# Fitting a minibinder to the charged surface of a bacterial macro domain

A surface rich in arginine, lysine and glutamate poses a chemical problem: its charges are already comfortable in water, and a binder must compensate for any water it displaces. This site on a bacterial macro domain-containing protein mixes such residues with nonpolar patches and glycine-rich loops.

Target sequence: MLKEVTGDILLSTASAIAHGVAPHDNFKQGLALALREQWPGMYKDFRHYCQTYNPKPGGAWSWKGPNSPVIINLFTQEPPTTDQDRPGKASLPNVNHALQALKKELQEHGVKSLALPRLATGVGGLEWEKVYPLLQQALKDLNIPVYIYALYKKGMAAQEA

Starting binder, 89 residues: HIRLRYVPPDPEFDGDGLVFQLEDAAPPDSLLAQAFAAEREARRRARAVLGPDRELYIQAQLVDDALLVGVDGDFTDAEKERVRAALEQ

The starting binder laid its first helix across the target and ran its third strand alongside target Tyr152. A script chose the swaps, always building on the current lead, the best design so far. All structures and binding outcomes here are computational estimates, and none has been measured.

## 1. Tyr57→Gln + Ala60→Trp

Both positions lay on the binder's third strand. Tyr57 grazed target Arg86, Gly122 and Val123, while Ala60 brushed target Arg118, Leu151 and Tyr152. Computed binding went down, and the starting design stayed.

The candidate could not be placed reliably. Tryptophan may have been too bulky for an alanine's space, though losing the tyrosine ring could also have contributed.

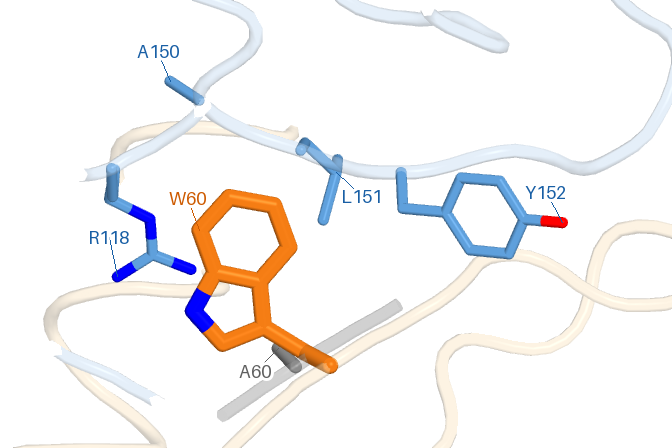
Ala60→Trp overlaid on the earlier pose near Arg118, Ala150, Leu151 and Tyr152, with the old side chain gray, the new one orange and target residues blue. These views use one predicted model apiece and draw its polar contacts as dashes; a bond that most other predictions lack is treated as absent in the text.

## 2. Phe36→Ile

Phe36, on the binder's first helix, rested against target Arg118. The modelled interface improved, making this candidate the current lead.

Ile36 packed against target Trp128. Elsewhere, binder Leu32 reached target Arg118, binder Arg40 paired with target Glu127, and binder Tyr57 met target Gln29. The smaller side chain probably let the helix settle differently.

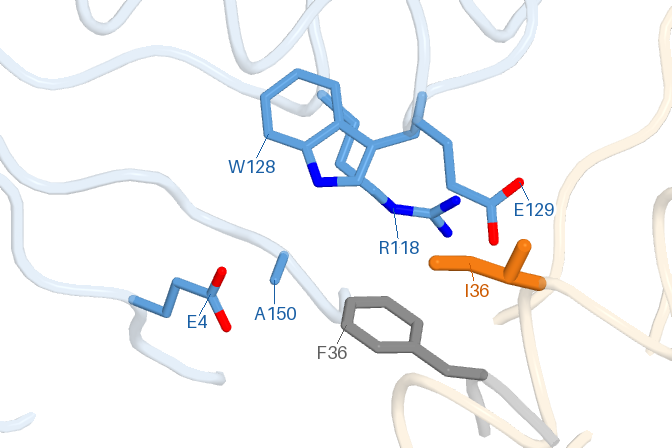
Phe36→Ile among target Glu4, Arg118, Trp128, Glu129 and Ala150.

## 3. Arg43→Gln + Leu56→Phe

Binder Arg43, further along that helix, skimmed target Thr121, Gly122 and Gly125; binder Leu56, in a loop, just reached Gly122. The calculation disfavored the pair, and it was dropped.

No dependable pose emerged. Glutamine may have lacked the reach to hydrogen-bond with the target's loop backbone, but neither swap was tested alone.

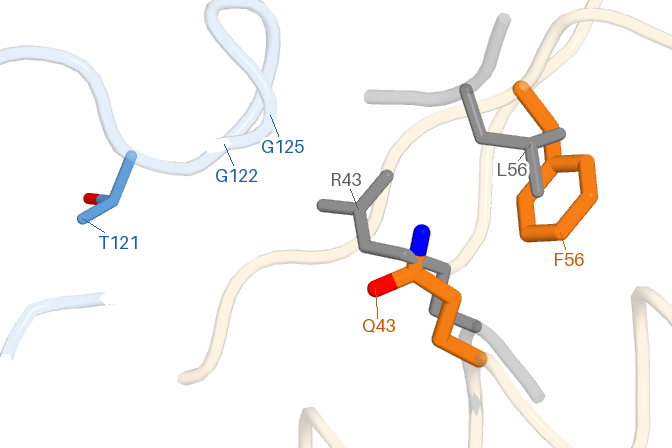
Arg43→Gln + Leu56→Phe beside target Thr121, Gly122 and Gly125.

## 4. Leu32→Ile + Ala33→Glu

In the binder's first helix, Leu32 contacted target Arg118, Ala150 and Leu151, while Ala33 had no lasting partner. Computed binding went up, and both swaps were kept.

Ile32 sat against target Glu4 and Ala150, binder Ile36 took up Arg118, and Glu33 stayed clear. Salt bridges from binder Arg40 to target Glu127 and binder Asp65 to target Lys153 disappeared. Better nonpolar fit may have outweighed them, although Glu33 could have helped indirectly.

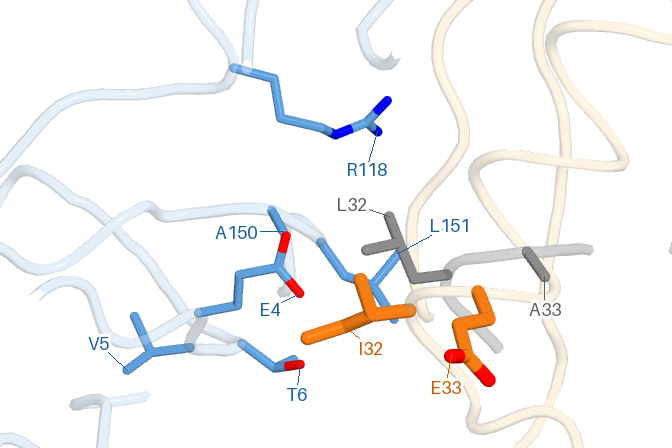
Leu32→Ile + Ala33→Glu with target Glu4, Val5, Thr6, Arg118, Ala150 and Leu151.

## 5. Asp10→Pro + Lys80→Gln

Neither binder Asp10, in a loop, nor Lys80, in the second helix, consistently touched the target. The pair was computed to be favorable and joined the current lead.

The new residues also stayed off the interface, so contacts did not explain the gain. Proline might have stiffened its loop.

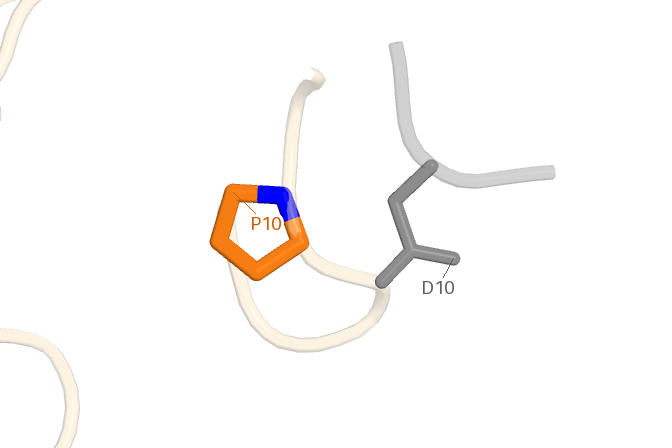
Asp10→Pro with the old binder overlaid on the new pose and no target residue near enough to draw.

## 6. Ile36→Leu + Asp64→Ile

Binder Ile36 leaned on target Arg118, and the backbone of binder Asp64, in a loop, hydrogen-bonded to target Lys153. The modelled interface deteriorated sharply, so the current lead stood.

The pose became uncertain. Aspartate often stabilizes tight turns that accommodate isoleucine poorly, but leucine's different branching at position 36 was also a possible cause.

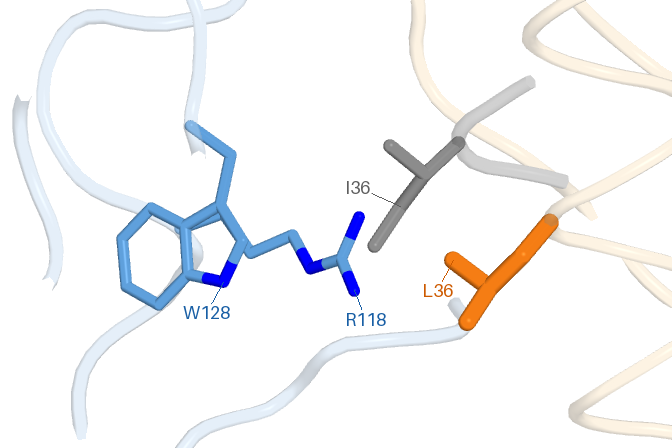
Ile36→Leu next to target Arg118 and Trp128.

## 7. Ile32→Val + Asp72→Ile

Binder Ile32 covered target Glu4, Val5 and Ala150, while Asp72, on the binder's fourth strand, formed a salt bridge with target Arg86. Computed binding hardly moved, and neither swap was kept.

The shorter Val32 retained only Ala150, Ile72 grazed target Gln29, and binder Arg40 regained target Glu127. Either the lost contacts mattered little or the restored bridge offset them.

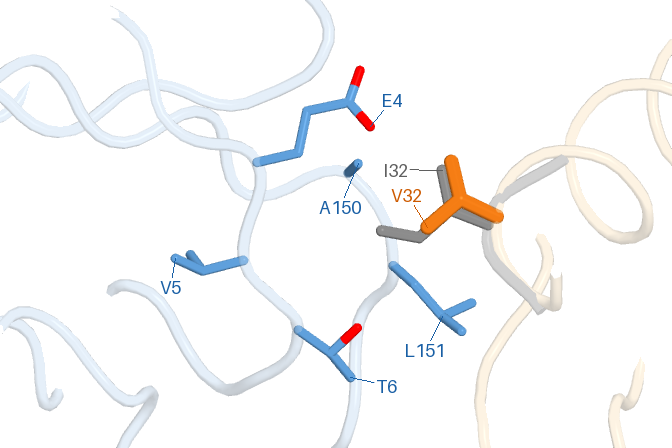
Ile32→Val facing target Glu4, Val5, Thr6, Ala150 and Leu151.

## 8. Leu31→Arg + Asp64→Lys

Leu31, on the binder's first helix, made glancing contact with target Leu151; binder Asp64 had its backbone bond to target Lys153. The calculation strongly disfavored this candidate, which was discarded.

No trustworthy pose was found. Added positive charge near the target's lysines may have hurt. Both replacements of Asp64 accompanied steep computed losses, hinting at a role in shaping the loop, though neither was isolated.

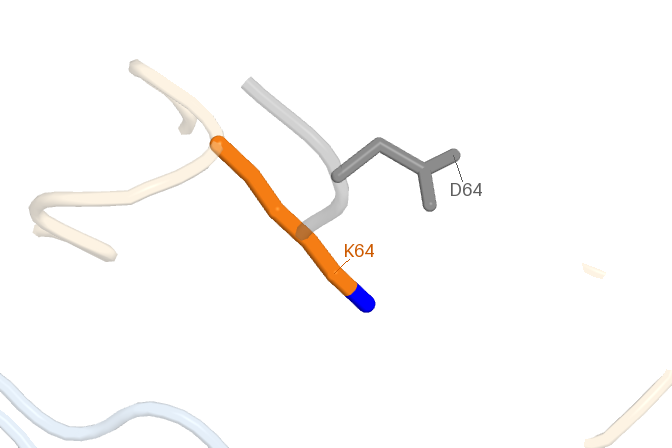
Asp64→Lys overlaid on the earlier pose, with no target residue within drawing range.

## 9. Ile36→Met + Arg47→Thr

On the binder's first helix, Ile36 touched target Arg118, and Arg47 sat near the similarly charged target Lys89. The modelled interface held level, leaving the current lead in place.

Flexible Met36 reached both Arg118 and target Trp128, apparently an adequate substitute for isoleucine. Thr47 made no stable contact, and removing the possible repulsion brought no evident reward.

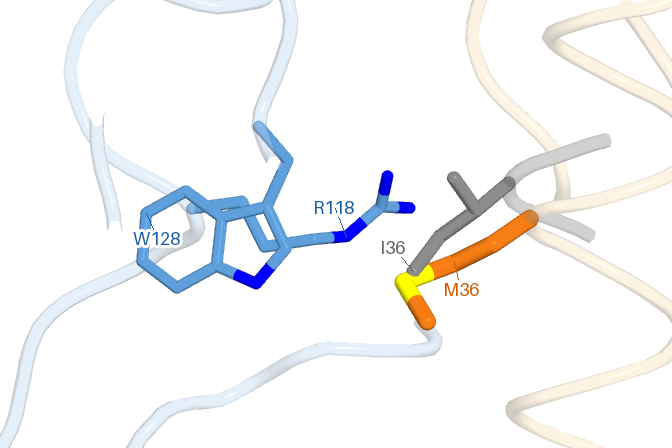
Ile36→Met alongside target Arg118 and Trp128.

## 10. Asp14→Asn + Tyr57→Asn

Binder Asp14, in a loop, packed against and hydrogen-bonded to target Tyr152, while binder Tyr57 lay over target Gly122 and Val123. The pair was computed to be roughly neutral and was left behind.

Asn14 kept the packing without the hydrogen bond, and Asn57 held only Val123. A ring at position 57 thus seemed dispensable, casting more suspicion on Trp60 in the first candidate.

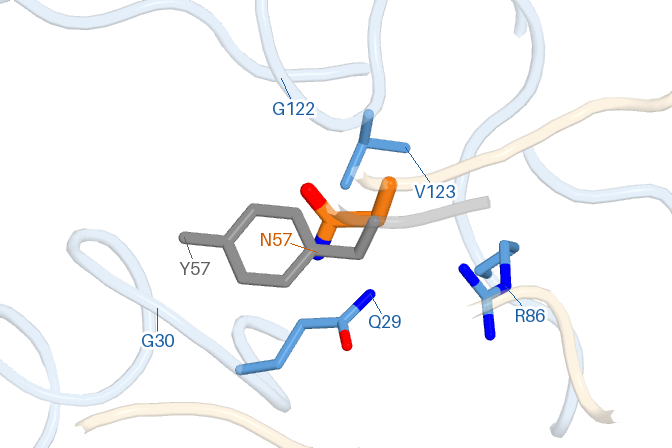
Tyr57→Asn near target Gln29, Gly30, Arg86, Gly122 and Val123.

## 11. Glu12→Arg + Ile32→Leu

Glu12, in a binder loop, lightly touched target Lys154, and binder Ile32 nestled against target Glu4, Val5 and Ala150. Computed binding fell steeply, and the current lead remained.

Leu32 kept Ala150 but shifted to target Arg118, which binder Ile36 lost. Binder Arg40 picked up target Glu127, and binder Tyr57 met target Gly30. This largely reversed the fourth candidate's repacking, suggesting that isoleucine fit better. However, Arg12 still brushed Lys154, now with a like charge, and may have shared responsibility.

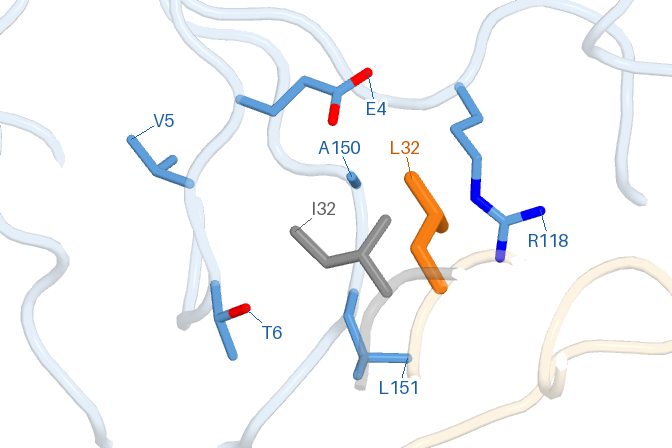
Ile32→Leu amid target Glu4, Val5, Thr6, Arg118, Ala150 and Leu151.

## 12. Tyr57→Phe

This swap removed the hydroxyl from the binder ring lying on target Gly122 and Val123. The calculation was essentially indifferent, so the current lead kept tyrosine.

Phe57 preserved both contacts and added target Gln29, while binder Glu12 settled against target Lys154. The hydroxyl apparently contributed little.

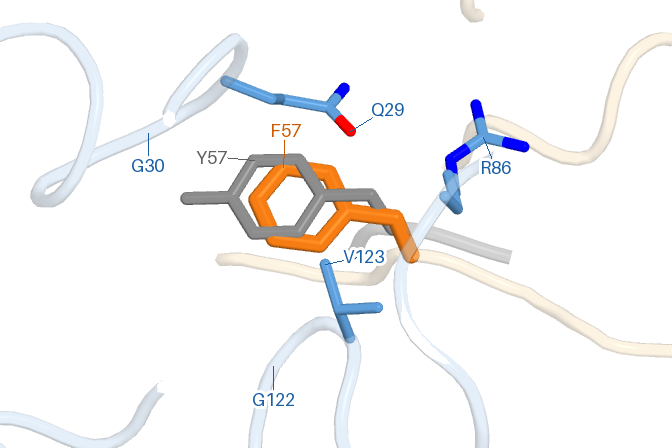
Tyr57→Phe with target Gln29, Gly30, Arg86, Gly122 and Val123.

## 13. Tyr57→Phe + Arg84→Val

Binder Tyr57 again started on target Gly122 and Val123; Arg84, in the binder's second helix, had no regular target contact. The modelled interface improved, and both swaps were carried forward.

Phe57 touched target Gln29, Gly122 and Val123, as before. Since it had been neutral alone, the comparison pointed to Val84, at least in this combination. That residue stayed away from the target, leaving the mechanism unexplained.

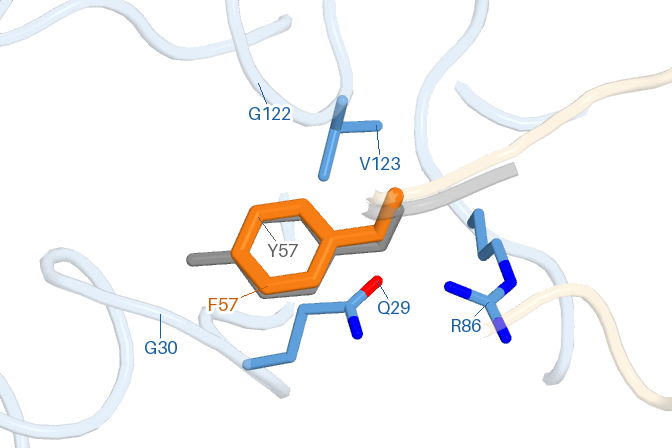
Tyr57→Phe in the paired candidate, beside target Gln29, Gly30, Arg86, Gly122 and Val123.

## 14. Leu31→Phe

Binder Leu31 only skirted target Leu151. Computed binding stayed about the same, and leucine was retained.

Phe31 made equally faint contact, suggesting that this position was too peripheral for extra bulk to help.

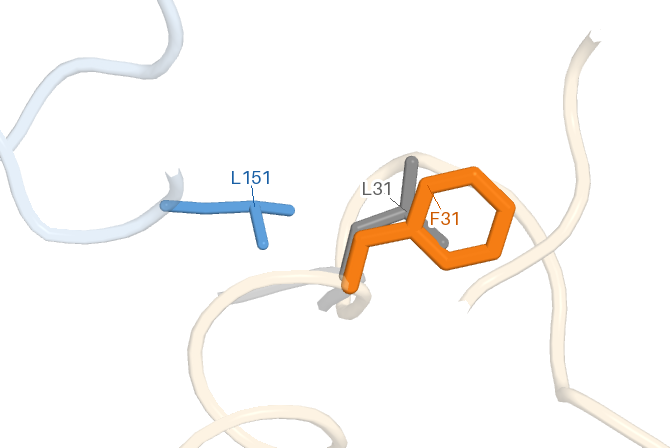
Leu31→Phe next to target Leu151.

## 15. Arg47→Lys + Leu56→Tyr

Binder Arg47 lay near target Lys89, and binder Leu56 brushed target Gly122. The modelled interface neither improved nor deteriorated appreciably, and the pair was set aside.

Lys47 found no consistent partner, Tyr56 grazed target Arg86, and binder Ile32 lost target Val5. An aromatic residue seemed tolerable at position 56, making Gln43 the likelier problem in the third candidate.

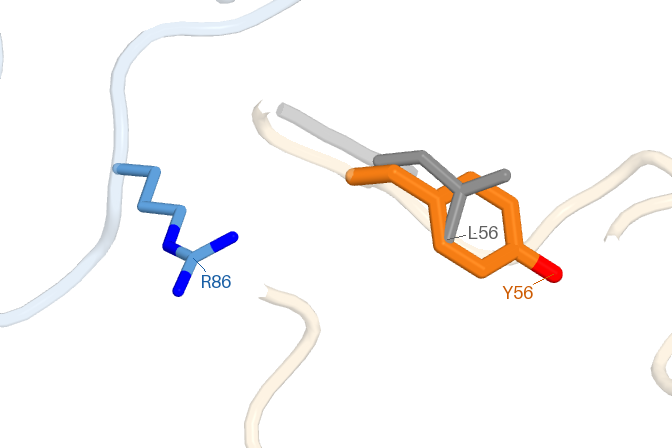
Leu56→Tyr near target Arg86.

## 16. Glu39→Ala

Glu39, on the binder's first helix, formed a salt bridge with target Arg118. Its removal was computed to be highly unfavorable, and glutamate stayed.

The candidate had no reliable pose. With only one swap involved, the loss traced to Glu39, probably because it neutralized an arginine partly covered by the helix.

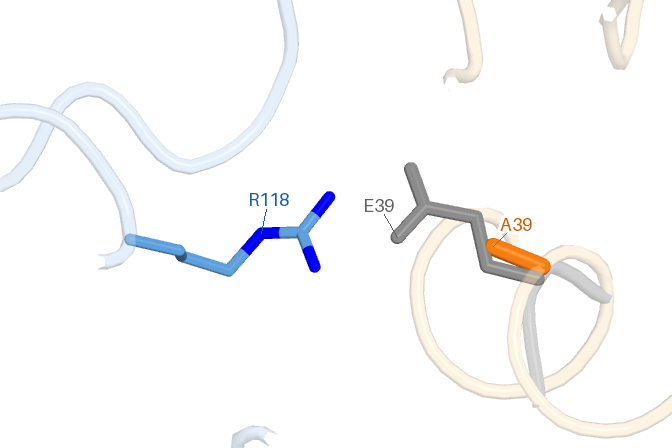
Glu39→Ala overlaid on the earlier pose beside target Arg118.

## What this target wants from a binder

The best design was candidate 13, with a confidently modelled interface and computed binding far above the start. It carried Pro10, Ile32, Glu33, Ile36, Phe57, Gln80 and Val84.

Final sequence: HIRLRYVPPPPEFDGDGLVFQLEDAAPPDSLIEQAIAAEREARRRARAVLGPDRELFIQAQLVDDALLVGVDGDFTDAEQERVVAALEQ

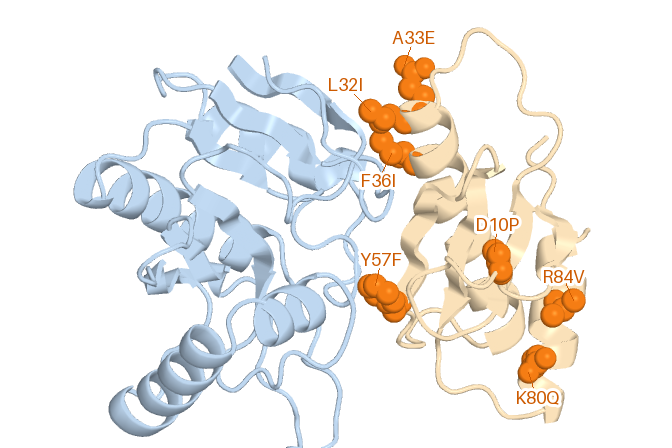
The final complex, with the target pale blue, the binder pale orange and side chains that differ from the start as orange spheres.

The predictions favored an acidic partner for target Arg118, supplied by binder Glu39, with compact nonpolar packing nearby. That meant binder Ile32 against target Glu4, Val5 and Ala150, and binder Ile36 against target Arg118 and Trp128. Valine at 32 and methionine at 36 appeared tolerable.

The modelled interface also relied on binder Leu62, which packed against target Leu151 and Lys153 and paired backbones with target Tyr152, a residue also contacted by binder Asp14 and Gln61. Binder Phe57 covered target Gln29, Gly122 and Val123, though that position accepted variety. Around the edges, binder Arg40 paired with target Glu129, binder Arg43 bonded to the backbone of target Thr121, and binder Asp72 and Asp74 met target Arg86.

Above all, the predictions argued against removing Glu39. More tentatively, because the swaps came in pairs, they favored keeping binder Asp64 and Arg43 and avoiding leucine at 32 or 36, tryptophan at 60, and arginine at 12 or 31.